Mutations at the interface between a nanobody and the Bacillus transcription factor YdeB

The target, YdeB or a domain of it, has the sequence MFEVGDSIFYPMQGAGIIESIEVKEVQGEIQQYFIIRLLLKKMEVMIPISKMDISRIRMVVDSHTLDNVLNNFHNGESDFSLSYKQRFKLNTEKMKTGNIEEGAEVVRDLLRIEKGKSLNSSEKLMLGNASKFLISEFSLVKGITDIQAKELLFS

The starting nanobody, numbered sequentially along its chain, has the sequence QVQLQESGGGLVMTGGSLRLSCAVSGRTSIVYAVAWFRQAPGKEREFVSGMILEIDPLYSADSVKDRFTISRDKTKNTVYLQMNSLKPEDTAVYYCAATGKRDGLRIDDPDDYAYWGQGTQVTVSS

This is the structural model for those sequences.
Amino acid sequence: MFEVGDSIFYPMQGAGIIESIEVKEVQGEIQQYFIIRLLLKKMEVMIPISKMDISRIRMVVDSHTLDNVLNNFHNGESDFSLSYKQRFKLNTEKMKTGNIEEGAEVVRDLLRIEKGKSLNSSEKLMLGNASKFLISEFSLVKGITDIQAKELLFS
Amino acid sequence: QVQLQESGGGLVMTGGSLRLSCAVSGRTSIVYAVAWFRQAPGKEREFVSGMILEIDPLYSADSVKDRFTISRDKTKNTVYLQMNSLKPEDTAVYYCAATGKRDGLRIDDPDDYAYWGQGTQVTVSS
């Protein structure tokens, strides 16, 4: 399924690239690992190939899907009827799925709330993280810079 | 109710090796991930390497990749950090940290770790 060179999204870690397959001996066991470089973080992930299914790693979405996400980001409606606690729980669950549409909804809805009042520190942190994840996948799929991706989302 | 105790630190020459140990005790069944962090004087605590115990992905900061290897002895509830080709910039207090957080875990974020050891000093001399 996954191959070297694939662009992927790692939930809660951001977009990345499968750079190689390496045979490594770890704890006396020899296994094949995907070596993944994460774009947002200065770190490398080694995952046994046999365990990719349970990692929740996915391929990045195609460009058409991103266009739809961008349209819903700008033009979709937000639900402001939830209390802070309900909203934070919902947004936390959306972030955990790693689904780009749901991640974009978190960013959109928190930005719209911020126009009316200050977000608390937990929501500011969530908005920052969700924005970085979204920008990283946009940049990678569209072949554009982070600055260009920010302009598509936030201007 | 998880306790962590680091050992294996010390003074070593540039190019040398050390193996740090993190003994995990208490309610070890709730531990999902273990990571090593380090803090040099005047710097913030930074991620070094981590692992998720059920899936066995290995995470390494770019600054230590190819030199440091995290591993585990399941029978002793001990996590190790093998440090090879040590450099003076590796000098720091090394901390073992553990978390039971599964969903949404940010492996490199100290705020996601509930349990911490007291640290062990590693000093790399020229």

The site centers on a target strand running from M43 to P48, flanked by the nonpolar surfaces of Y10, M12 and Y33 and by the lysines K41, K42, K51 and K96. Nanobody L58 in CDR2 and framework S60 and D62 form backbone hydrogen bonds with target M46, E44 and K42, respectively, while CDR3 reaches target M12, K41, M43 and K96. All structures and all gains or losses in binding described here are computed predictions, untested by measurement. Each mutant is compared with the parent sequence, the best design up to that point.

The first mutant combines G104P and R106D in CDR3, and the pair is computed to be favorable. Glycine only grazes target M12 and K96, whereas proline rests against M12 and may stiffen the loop. Position 106 gives up its own contact with M12 and forms a salt bridge with target K41. An acid plausibly suits this lysine-rich surface better than arginine, although the two contributions cannot be separated. Both mutations enter the parent sequence.

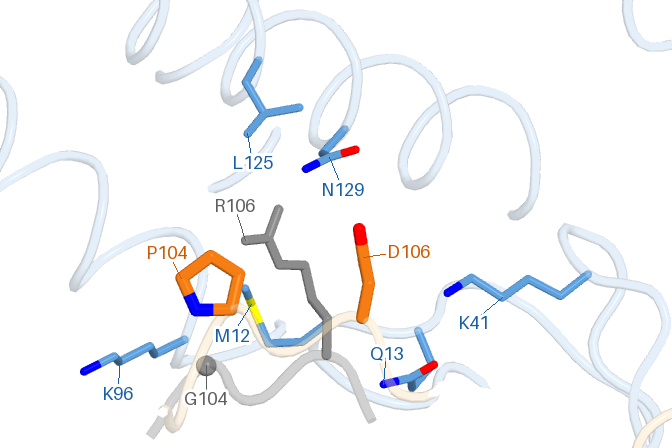
G104P and R106D near target M12, Q13, K41 and K96, with old side chains in gray, new ones in orange and target residues in blue. Here and below, any dashes link polar atoms that lie close in one sampled model; the text goes by what most predictions agree on, which may be fewer bonds.

With Y59R and D108Y, the modelled interaction gets much weaker. In the parent, Y59 hydrogen-bonds to target Y10 and lies against M43 and V45, while D108 touches M43 and forms a salt bridge with K41. The mutant cannot be placed reliably on the target, so its contacts are unknown. Putting a charge into a nonpolar patch could be costly, as could replacing a small acid with a bulky ring. Neither mutation is kept.

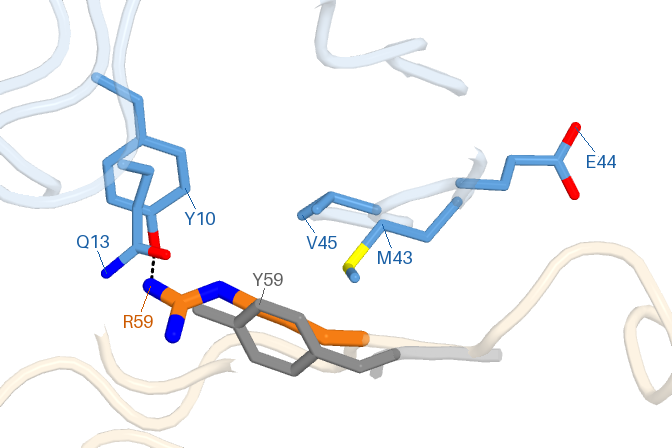
Y59R with target Y10, Q13, M43, E44 and V45.

The mutant carrying L58F and D108T scores below the parent. Phenylalanine preserves the contact and backbone hydrogen bond with target M46 and also reaches Y33. Threonine stays against target M43 but loses K41, salt bridge included, and nanobody F47 loses its contact with M43. These losses may outweigh the added aromatic contact, and the parent is retained.

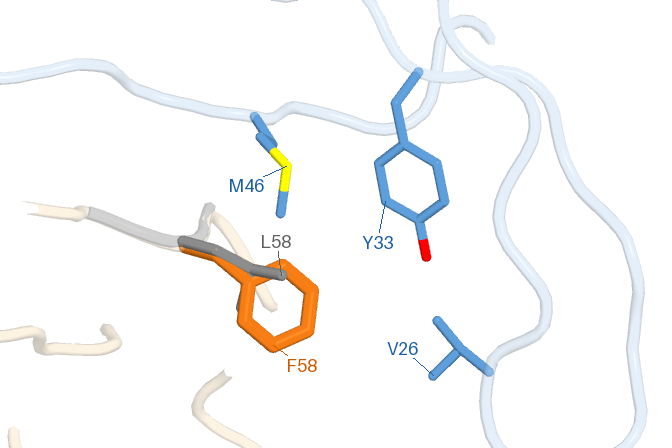
L58F beside target V26, Y33 and M46.

P110A leaves the ranking essentially unchanged. Neither proline nor alanine at this CDR3 position makes a lasting contact with the target. Elsewhere, nanobody F47 loses target M43 and nanobody K65 loses its salt bridge with target E44, at no evident cost. The mutation is not adopted.

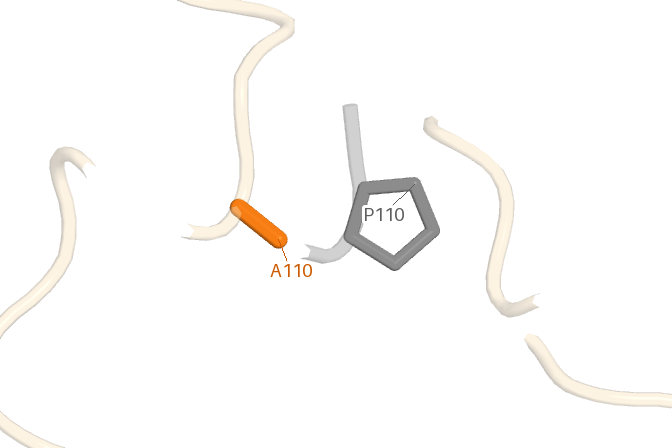
P110A, with no target residue near enough to be drawn.

D56N in CDR2 is computed to be neutral. Aspartate forms a salt bridge with target K51, while the uncharged asparagine merely brushes target M46 and P48. The bridge therefore seems to contribute little, perhaps because water competes for both charges. The parent keeps D56.

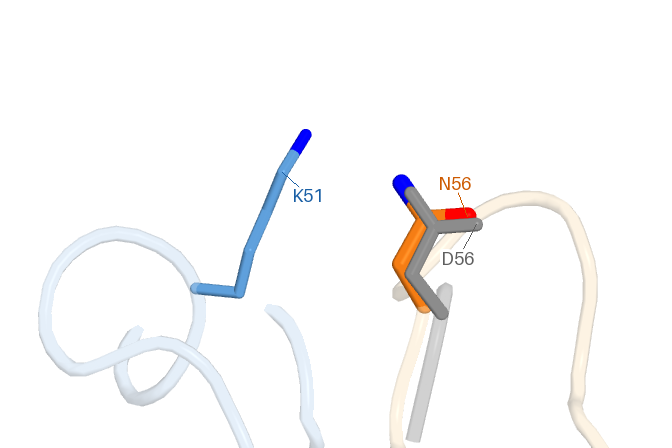
D56N and target K51.

Together, I55Y and D106V score about level with the parent. Nanobody I55 touches target I54, and the larger tyrosine extends to target K51 and S55 as well. Valine gives up the salt bridge with target K41 and has only glancing contact with that residue and Q13. A gain may offset a loss, or both changes may matter little. Neither is carried forward.

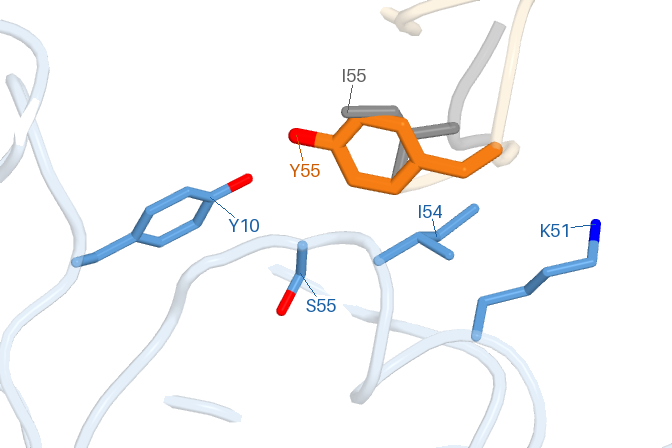
I55Y among target Y10, K51, I54 and S55.

D106E makes no appreciable difference to the modelled interaction. Glutamate forms the same salt bridge with target K41 as aspartate, suggesting that the flexible lysine accommodates either length of acid. D106 stays.

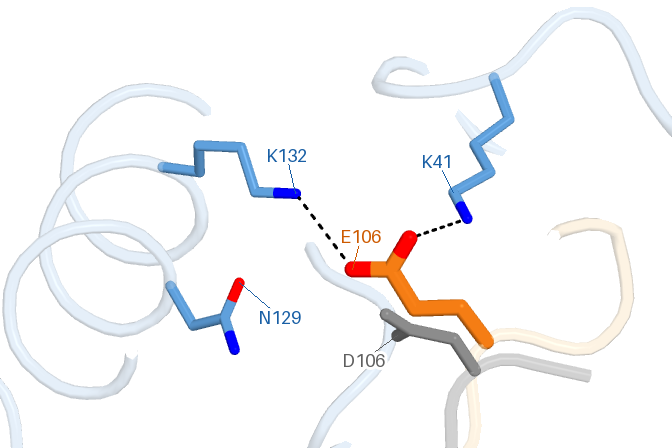
D106E near target K41, N129 and K132.

Pairing L58F with D103N is computed to be unfavorable. The phenylalanine keeps both interactions with target M46 and adds V26 and Y33, while asparagine touches target M12 and K96 just as aspartate does. The contacts do not explain the decline. Removing a negative charge near K96 may be responsible, but L58F is common to this mutant and the lower-ranking one with D108T, so it cannot be excluded. Both mutations are dropped.

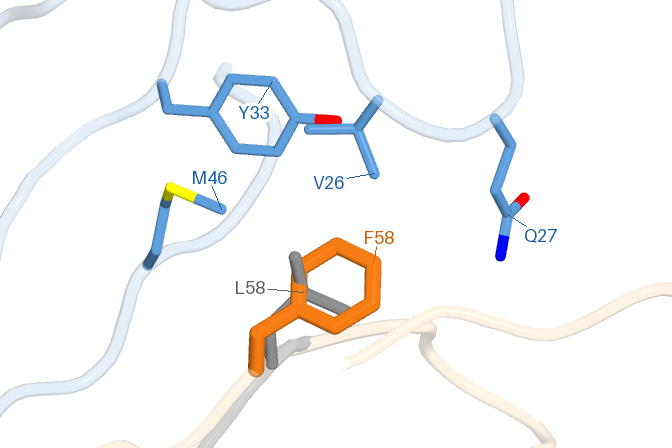
L58F with target V26, Q27, Y33 and M46.

P57T in CDR2 ranks higher than the parent. Proline lies against target I47, whereas threonine makes only light contact with Y10, V45, M46 and I47; the neighboring nanobody D56 gains a contact with target P48. Direct packing offers no clear explanation. Removing the proline ring may let the backbone settle more easily along the target strand. T57 joins the parent sequence.

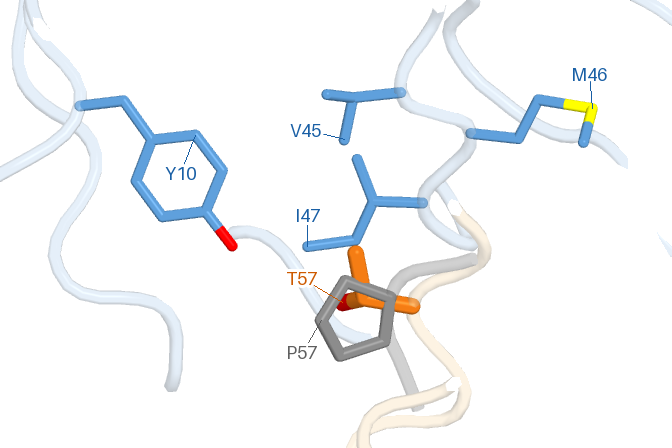
P57T beside target Y10, V45, M46 and I47.

The modelled interaction gets stronger with L58Y and L105I. Tyrosine retains the contact and backbone hydrogen bond with target M46 and adds a contact with Y33. Isoleucine keeps the backbone hydrogen bond that leucine makes to target Q13. Elsewhere, nanobody T57 settles against target I47, nanobody D103 forms a salt bridge with target K96, and nanobody P104 meets target R56. Nanobody K65 also no longer sits close to the like-charged target R37. The benefit may be spread across the interface and cannot be assigned to either mutation. Both are carried forward.

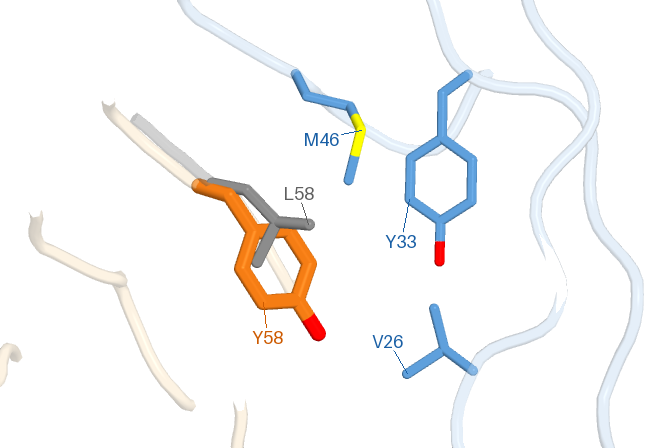
L58Y with target V26, Y33 and M46.

Y58F scores on a par with this new parent. Phenylalanine maintains the interactions with target Y33 and M46 and adds V26, while nanobody I55 gains target K51. The tyrosine hydroxyl thus appears dispensable. Phenylalanine is tolerated in this background, which casts suspicion on D108T and D103N in the earlier L58F mutants, though the parent has since changed. Y58 remains.

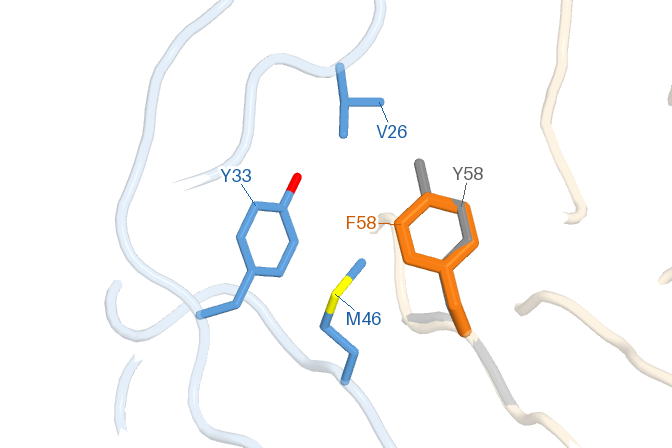
Y58F against target V26, Y33 and M46.

The combination of D56E and D112G ranks neither higher nor lower. Glutamate keeps the contact with target P48 but exchanges the K51 salt bridge for a hydrogen bond to target Q31, and it approaches the like-charged target E29. Position 112 has no persistent target contact with either residue. The result again suggests that the K51 bridge is expendable, and the parent is unchanged.

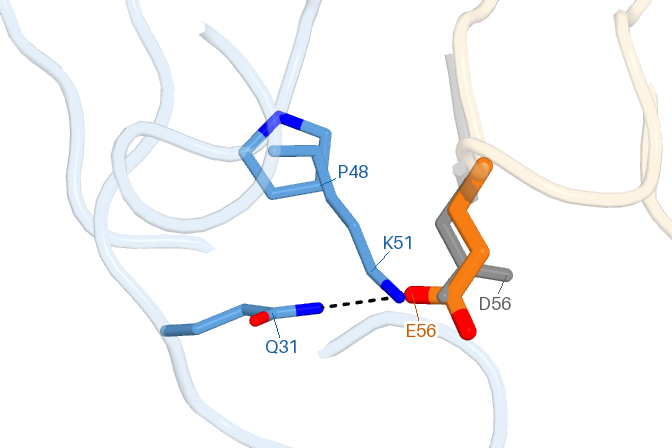
D56E near target Q31, P48 and K51.

Y59M with P104Y is computed to have little net effect. Methionine loses the hydrogen bond to target Y10 but still covers Y10, M43 and V45, and adds Q13. At position 104, tyrosine contacts target M12 and K96 in place of R56. Nanobody D103 stops packing against K96 and gains a salt bridge and a backbone hydrogen bond with target R56. Nonpolar coverage at position 59 may matter more than the hydroxyl, although the CDR3 rearrangement could conceal a loss. Neither mutation is retained.

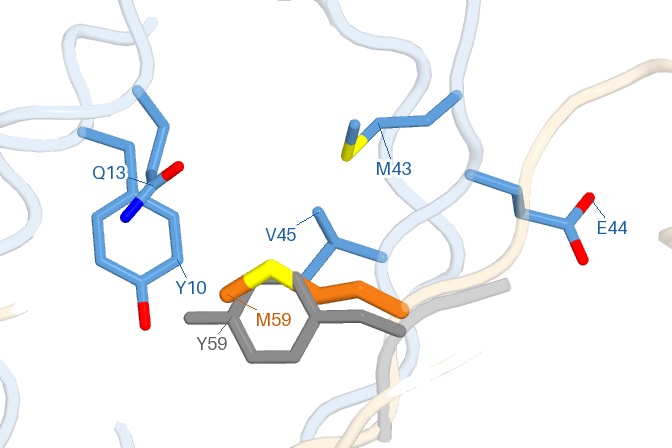
Y59M among target Y10, Q13, M43, E44 and V45.

D108N scores about the same as the parent. Asparagine still touches target K41 but loses the salt bridge and the contact with M43. The charge at position 108 is therefore apparently not essential, and loss of this bridge alone is unlikely to explain the declines of the D108Y and D108T mutants. Side-chain shape or the accompanying mutations may matter more. D108 is kept.

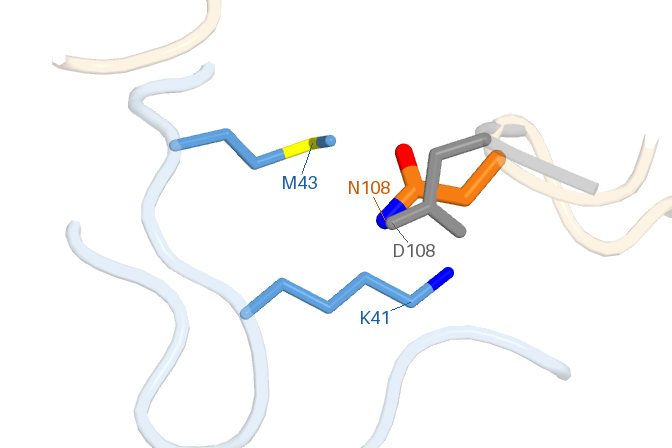
D108N beside target K41 and M43.

The mutant with D56F and D108Q ranks lower. Phenylalanine lies against target P48 and K51, and glutamine against target K41 and M43, but both salt bridges are gone. Nanobody P104 gains target K96, while nanobody I107 loses its backbone hydrogen bond to target Q13 and nanobody K65 again approaches target R37. Since asparagine is tolerated at each position separately, the cost may come from the larger side chains or from removing both charges at once. The mutations are rejected.

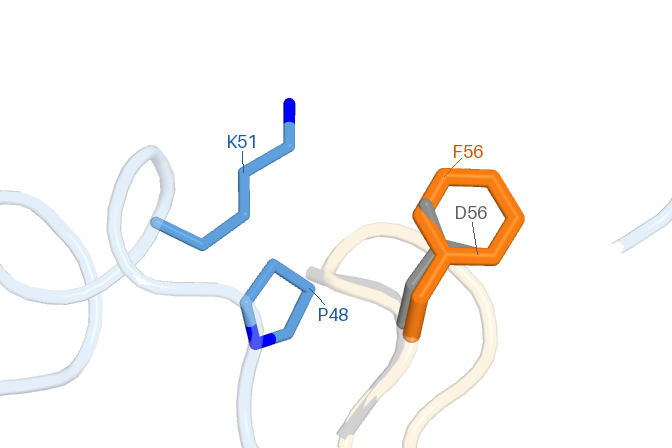
D56F with target P48 and K51.

The best design carries P57T, L58Y, G104P, L105I and R106D. It ranks far above the starting nanobody, and its interface is predicted with confidence. Its sequence is QVQLQESGGGLVMTGGSLRLSCAVSGRTSIVYAVAWFRQAPGKEREFVSGMILEIDTYYSADSVKDRFTISRDKTKNTVYLQMNSLKPEDTAVYYCAATGKRDPIDIDDPDDYAYWGQGTQVTVSS

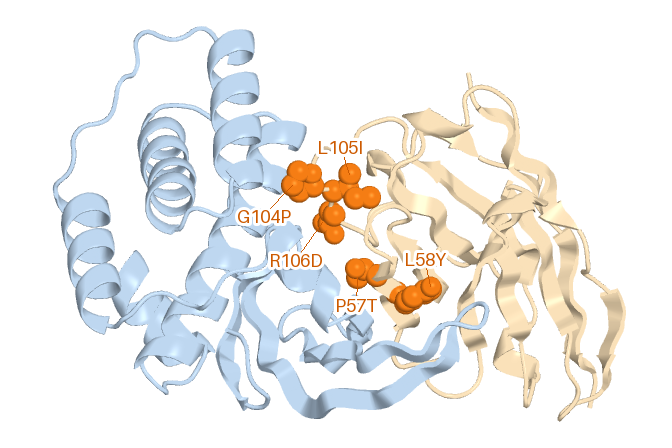
The final complex, with the target in pale blue, the nanobody in pale orange and the side chains that differ from the start as orange spheres.

The predictions favor a binder whose positions 58, 60 and 62 pair through the backbone with target M46, E44 and K42. Threonine is preferred to proline at 57, the only gain traced to a single mutation. Either tyrosine or phenylalanine serves at 58, against target Y33 and M46, and position 59 appears to need a large, mostly nonpolar side chain over target Y10, M43 and V45. In CDR3, the favored design has proline at 104 and isoleucines at 105 and 107 that make backbone hydrogen bonds to target Q13.

Around this core, the models favor acids at binder positions 56, 103, 106 and 108, facing target K51, K96 and K41, although the salt bridges from 56, 106 and 108 each seem individually dispensable. Changes tried at 110 and 112 offer no predicted gain. With the caveat that each was tested alongside another mutation, the predictions argue against arginine at 59 or 106, neutralizing 103, phenylalanine at 56, and tyrosine, threonine or glutamine at 108.